A lone arginine stands out among the acidic and hydrophobic side chains of this site on a bacterial DUF433 domain-containing protein, the target for a 116-residue nanobody. All structures and binding changes here are computed, not measured.

Target sequence: MEDLLNRITLNPDICHGKPTIRNKRYTVDLILDLLTSGMTEQEILEDYPALEREDIFACLAYAARLTRTKTYIKTA

Starting nanobody: EVQLVESGGGLVQPGRSLTLSCAASGFTVSNRFLGWYRQAPGKQRELVAAIVRENIYEADSVKGRFTISRDNAKNSIYLQMNSLRPEDTALYYCAAYDASLKKRYWGQGTQVTVSS

Computed backbone of the complex, before any changes:
Amino acid sequence: MEDLLNRITLNPDICHGKPTIRNKRYTVDLILDLLTSGMTEQEILEDYPALEREDIFACLAYAARLTRTKTYIKTA
Amino acid sequence: EVQLVESGGGLVQPGRSLTLSCAASGFTVSNRFLGWYRQAPGKQRELVAAIVRENIYEADSVKGRFTISRDNAKNSIYLQMNSLRPEDTALYYCAAYDASLKKRYWGQGTQVTVSS
């Protein structure tokens, strides 16, 4: 788990400082949106060959951490 | 019946621009994965640009030169291709993913040839 989160980077020069994967131009929210659009891990890895399976799980781990430390107000 | 129909390909000189269009029917383009892929002879198909919800992706090979966009009113997606290079020569496909059908749909492809 700790090694997965080390894959998430915050670099102000990359993607406007959004959370990214290993300083590449893949944002965490992009990967999460691909998953919620119904794409499988394999389909994502085929489209984005610079990514590894652990990168996808790193995005999930990052999101899970955020849910434990923050409360979001859902608007109707 | 789901269809994706690409257009706008052609023969162009290096440094010029093209706009590819993809008209969708049988589904709406909003809130779906939409992508432009390309395949050169003898090479694997590669994703060059994608849009999903509010996220836009551009492959490193086309960074700053290609821009994907979506027009929900016309149910279409576009690829603006600037500063074209000979290595951009390929058959370009649009694709959409439908989570309810668990299926990726492909267009027939449109040829882009960049040659002096």

Numbering is sequential along each chain, not by an antibody scheme. Swaps are always in the binder, and each design builds on the best so far, the incumbent.

## Design 1: positions 33 and 99

With p.Phe33Asn and p.Ala99Gly, the modelled complex seems more tightly bound. In CDR1, Phe33 rests against the target's Leu34 and Met39, whereas asparagine only grazes these and Ser37. In CDR3, Ala99 brushes target Ser37 and Gly38, and glycine only Ser37. Binder Val52 gains contact with target Leu30, so smaller side chains may let the nanobody settle differently. Neither swap can be credited alone, and both carry forward.

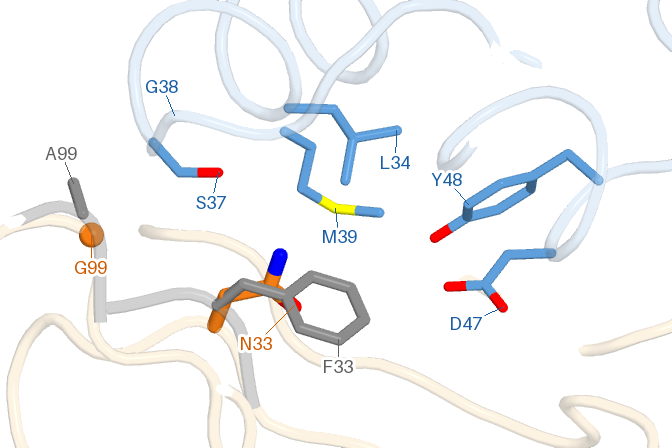
The p.Phe33Asn and p.Ala99Gly swaps, with old side chains gray, new ones orange, and target residues including Leu34, Ser37 and Met39 blue. Here and below, any dashes link polar atoms that lie close in one sampled model; only those that persist from model to model count as bonds in the text.

## Design 2: position 97

Incorporating p.Tyr97Arg is predicted to reduce affinity. This CDR3 tyrosine lies against target Gly38 and Met39 and hydrogen-bonds to the Gly38 backbone. Arginine instead forms salt bridges with target Glu43, Glu46 and Asp47, while binder Tyr37 and Tyr57 lose packing. The new charge pairs apparently do not repay the lost fit.

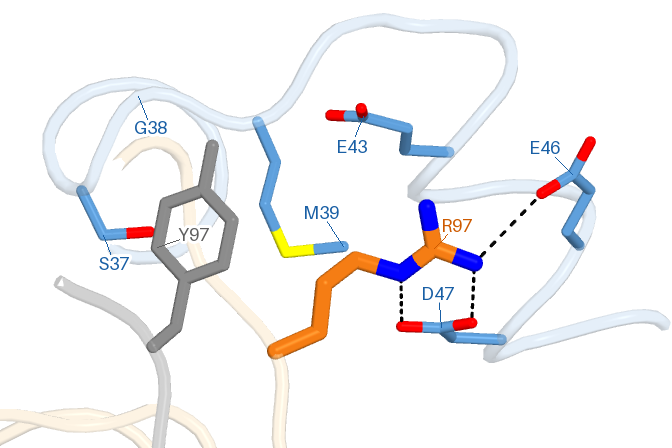
The p.Tyr97Arg swap with target Gly38, Met39, Glu43, Glu46 and Asp47.

## Design 3: positions 53 and 97

For the variant with p.Arg53Glu and p.Tyr97Ala, predicted binding deteriorates sharply. In the incumbent, Arg53 of CDR2 makes a salt bridge with target Asp33 and a hydrogen bond to Thr36. The variant cannot be placed reliably. An acid facing Asp33 and the missing ring over Met39 are both plausible causes.

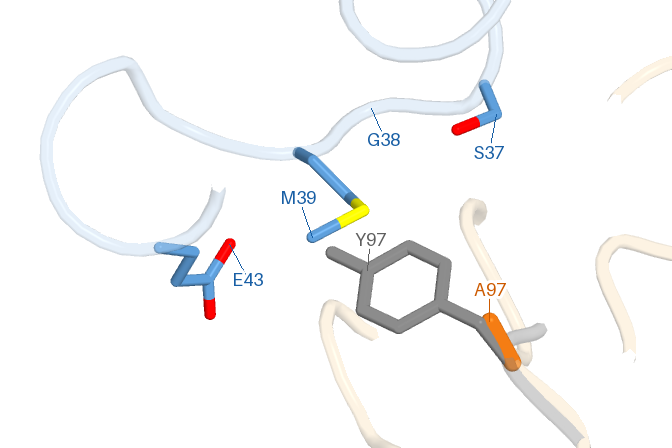
The p.Tyr97Ala swap, laid onto the incumbent's pose, with target Gly38, Met39 and Glu43.

## Design 4: position 55

Carrying p.Asn55Arg, the binder forms a weaker computed interaction than the incumbent. Asn55 in CDR2 touches target Asp29 and Leu30 and hydrogen-bonds to Asp33. Arginine pairs with both aspartates but also approaches target Lys18. That repulsion, or the cost of ordering a long side chain, may outweigh the salt bridges.

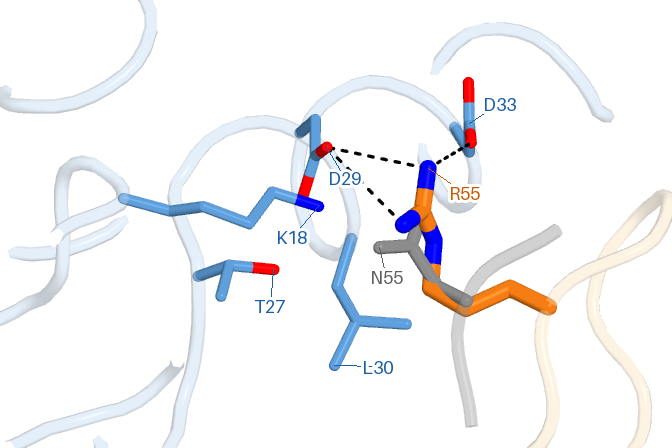
The p.Asn55Arg swap with target Lys18, Asp29, Leu30 and Asp33.

## Design 5: position 104

The predicted interaction of the p.Arg104Tyr variant loses strength against the incumbent. Arg104 in CDR3 forms a salt bridge with target Asp47, while tyrosine only skims Asp47 and Met39. Binder Asn55 also slips off target Asp29. The missing charge pair is the likeliest explanation.

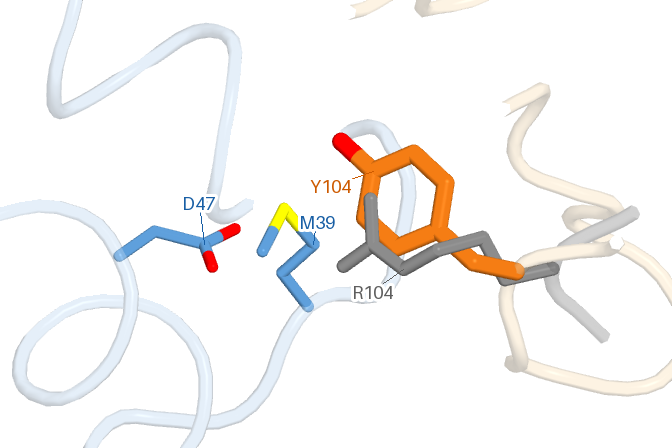
The p.Arg104Tyr swap with target Met39 and Asp47.

## Design 6: position 102

With p.Lys102Thr, the modelled complex seems more loosely bound. The CDR3 lysine hardly reaches target Gly38 and threonine sits more firmly against it, so the contacts do not explain the result. Losing a positive charge near an acidic target may contribute.

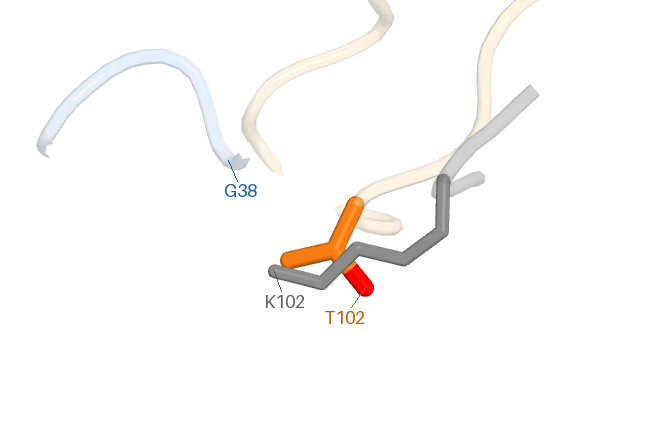
The p.Lys102Thr swap beside target Gly38.

## Design 7: position 55

Incorporating p.Asn55Asp is expected to leave affinity about the same. Aspartate keeps the packing on target Asp29 and Leu30, loses the hydrogen bond to Asp33 and brings negative charge near both acids. Since arginine fares worse, size may matter more than charge here. The incumbent keeps Asn55.

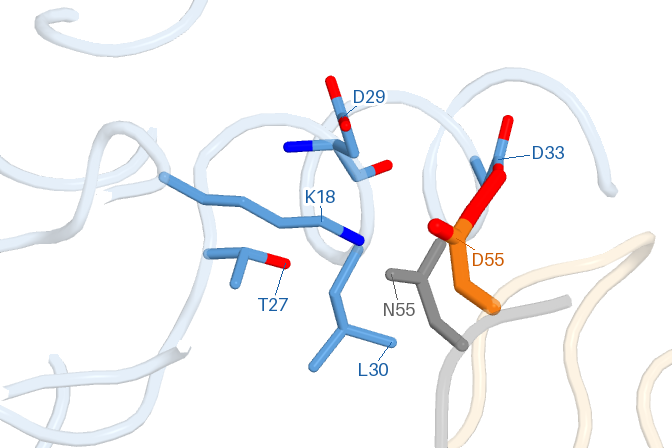
The p.Asn55Asp swap with target Lys18, Asp29, Leu30 and Asp33.

## Design 8: position 57

For the p.Tyr57Pro variant, predicted binding persists essentially unchanged. Tyr57 in CDR2 meets a hydrophobic patch of target Tyr26, Leu30 and Tyr48, and proline retains the last two. Binder Asn55 trades its hydrogen bond to target Asp33 for bonds to Thr27 and Asp29, and binder Arg53 lets go of target Thr36. A smaller nonpolar ring appears adequate, but is not adopted.

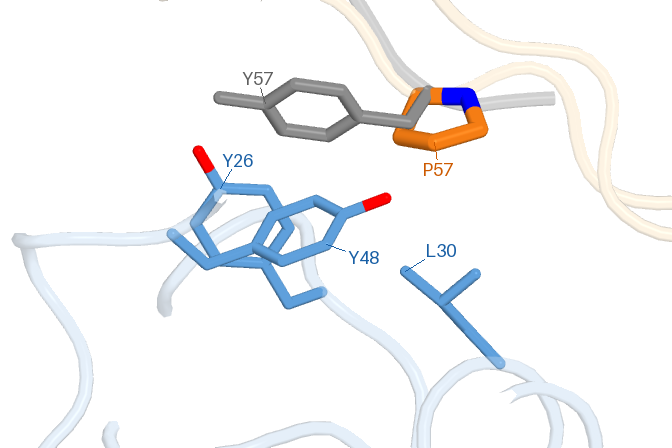
The p.Tyr57Pro swap with target Tyr26, Leu30 and Tyr48.

## Design 9: positions 57 and 97

Carrying p.Tyr57Phe and p.Tyr97Arg, the binder forms a computed interaction that roughly matches the incumbent's. Phe57 keeps target Tyr26 and Tyr48 but leaves Leu30. This time Arg97 preserves the bond to the target's Gly38 backbone and the contact with Met39, and pairs with Glu43. Binder Gly99 adds a backbone hydrogen bond to target Ser37. Because p.Tyr97Arg alone is unfavorable, phenylalanine seems to offset it. Neither swap is kept from this design.

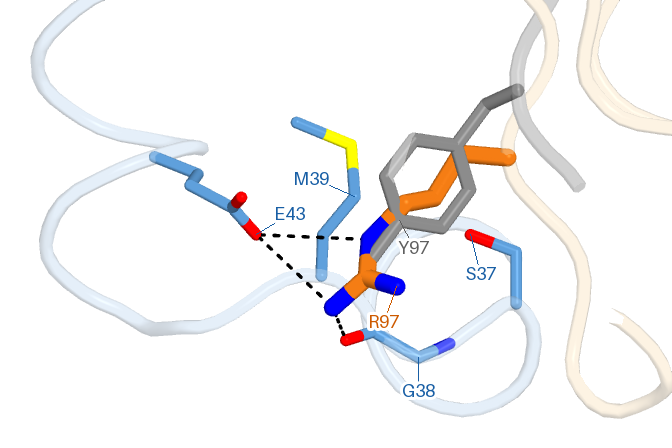
The p.Tyr97Arg swap with target Ser37, Gly38, Met39 and Glu43.

## Design 10: position 58

The predicted interaction of the p.Glu58Asp variant gains strength over the incumbent. Glu58 in CDR2 holds target Arg25, the site's lone arginine, only by a backbone hydrogen bond. Aspartate keeps that bond and adds a salt bridge, probably because the shorter side chain positions the same charge better. This design becomes the incumbent.

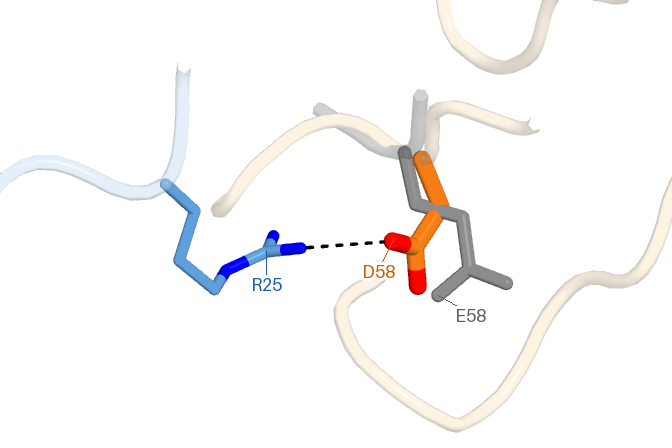
The p.Glu58Asp swap beside target Arg25.

## Design 11: positions 33 and 57

With p.Asn33Asp and p.Tyr57Asp, the modelled complex seems far more loosely bound. No dependable pose emerges. In the incumbent, Asn33 grazes target Leu34 and Met39, and Tyr57 covers the hydrophobic patch. Both swaps would put a carboxylate against nonpolar surface on an already acidic target, so either could be responsible.

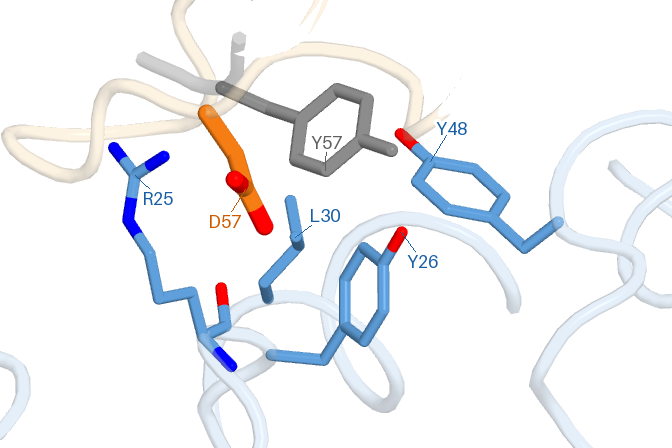
The p.Tyr57Asp swap with target Arg25, Tyr26, Leu30 and Tyr48.

## Design 12: positions 29 and 57

Incorporating p.Val29Ile and p.Tyr57Phe is predicted to boost affinity. Binder position 29, in CDR1, has no lasting target contact before or after. Phe57 again gives up target Leu30 and stays against Tyr26 and Tyr48, where a ring without a hydroxyl may be easier to bury. That agrees with design 9, though isoleucine could help indirectly by shaping its loop. Both swaps enter the incumbent.

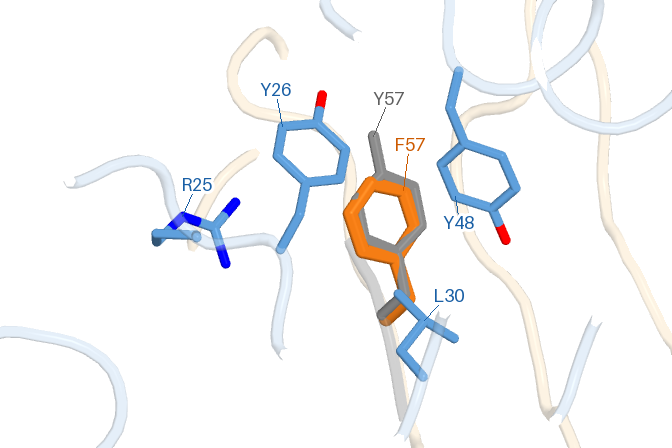
The p.Tyr57Phe swap with target Arg25, Tyr26, Leu30 and Tyr48.

## Design 13: positions 53 and 104

For the variant with p.Arg53Asn and p.Arg104Leu, computed binding deteriorates severely. The swaps remove the arginines that pair with target Asp33 and Asp47, and the variant's position on the target is uncertain. Losing both salt bridges is the probable cause, though their shares cannot be separated.

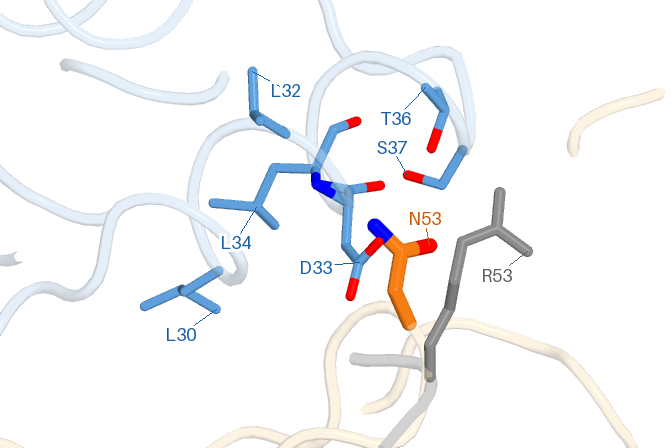
The p.Arg53Asn swap, laid onto the incumbent's pose, with target Asp33, Leu34 and Thr36.

## Design 14: position 57

Carrying p.Phe57Arg, the binder is predicted to interact more weakly than the incumbent. Arginine keeps target Tyr26 but loses Tyr48, and its hydrogen bond to the target's Arg25 backbone brings two positive charges together. Binder Asn55 also loses its bond to target Asp33. Like the aspartate design, this suggests that charge suits the patch poorly.

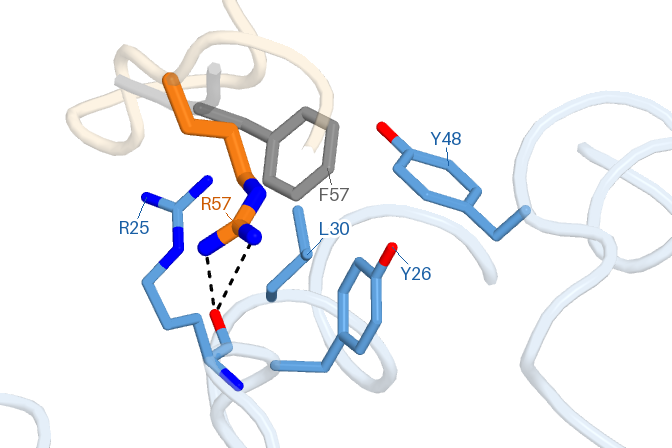
The p.Phe57Arg swap with target Arg25, Tyr26, Leu30 and Tyr48.

## Design 15: positions 55 and 104

The variant with p.Asn55Ser and p.Arg104Gly loses a great deal of predicted strength against the incumbent. It yields no trustworthy arrangement from which to read contacts. Glycine cannot pair with target Asp47 and may loosen CDR3, while serine may fall short of target Leu30 and Asp33. Design 5 makes the lost arginine a suspect, without clearing serine.

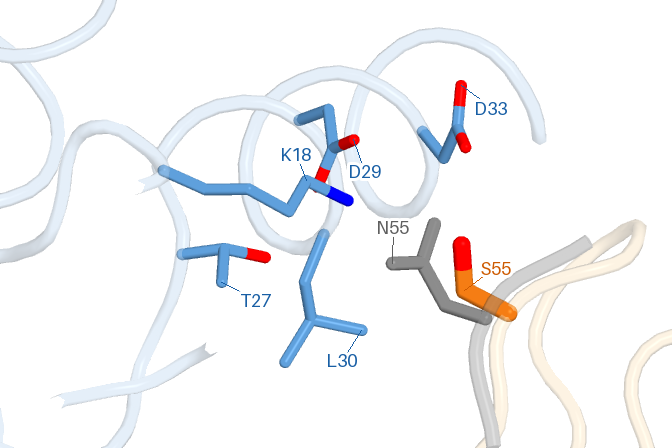
The p.Asn55Ser swap, laid onto the incumbent's pose, with target Asp29, Leu30 and Asp33.

## Design 16: position 31

With p.Asn31Asp, the modelled complex seems about as tightly bound. Neither side chain at this CDR1 position engages the target consistently, so the added charge is presumably too distant to matter. The incumbent stands.

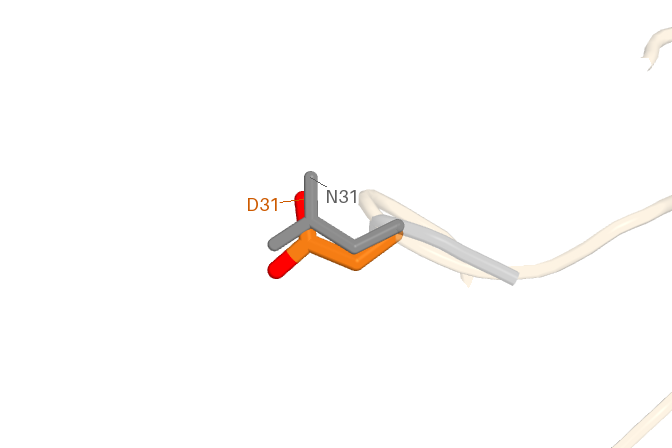
The p.Asn31Asp swap, with no target residue close enough to draw.

## Design 17: position 28

Incorporating p.Thr28Ser is not expected to alter affinity appreciably. The swap removes a methyl group from a CDR1 residue that makes no sustained target contact in either form. It is not carried forward.

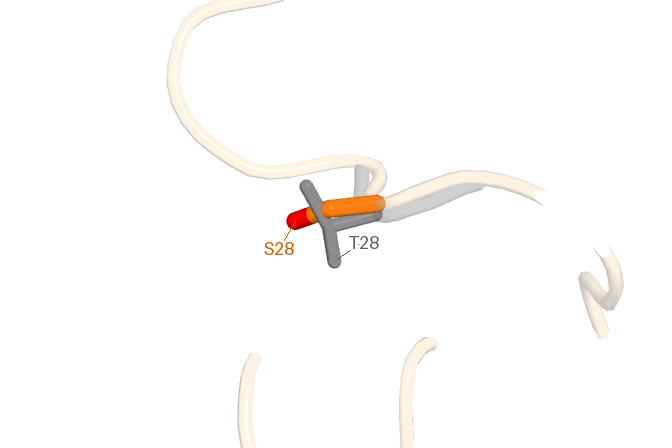
The p.Thr28Ser swap, with no target residue near enough to show.

## What the target wants

The best overall is design 12, which carries p.Val29Ile, p.Phe33Asn, p.Tyr57Phe, p.Glu58Asp and p.Ala99Gly. It is predicted to bind far better than the starting nanobody, with moderate confidence in the modelled interface.

Final sequence: EVQLVESGGGLVQPGRSLTLSCAASGFTISNRNLGWYRQAPGKQRELVAAIVRENIFDADSVKGRFTISRDNAKNSIYLQMNSLRPEDTALYYCAAYDGSLKKRYWGQGTQVTVSS

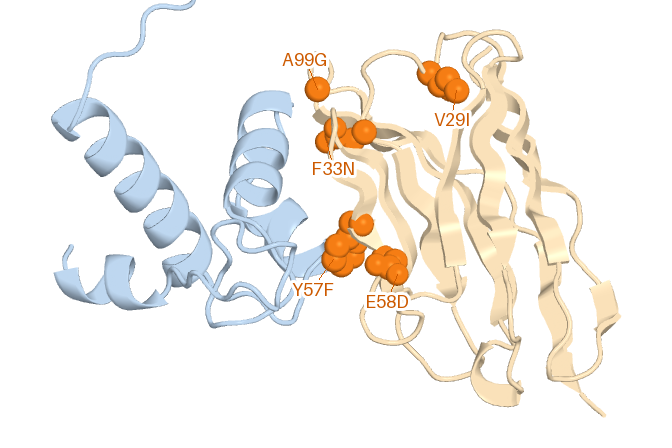
The whole final complex, with the target pale blue, the binder pale orange and side chains that differ from the start as orange spheres.

The predictions favor charges matched to particular partners. Binder Arg53 and Arg104 pair with target Asp33 and Asp47, respectively, and framework Tyr37 also hydrogen-bonds to Asp47. The target's Arg25 takes binder Asp58 and Asp60, with the shorter acid preferred at 58.

Elsewhere they favor close, uncharged packing. Binder position 57 suits a nonpolar ring, apparently phenylalanine, against target Tyr26 and Tyr48, while binder Val52 and Leu47 cover further hydrophobic surface. Binder Tyr97 fits over target Gly38 and Met39, and Lys102, which bonds to the Gly38 backbone in the final model, is preferred to threonine. Position 55 suits a compact asparagine or aspartate. Binder Asn33, finally hydrogen-bonded to target Ser37, and Gly99 are supported only as a pair.

The predictions argue against removing the arginines at 53 and 104, placing a charge at 57, or adding arginine simply because acids are nearby. At 55 and 97, that swap alone creates salt bridges yet weakens computed binding.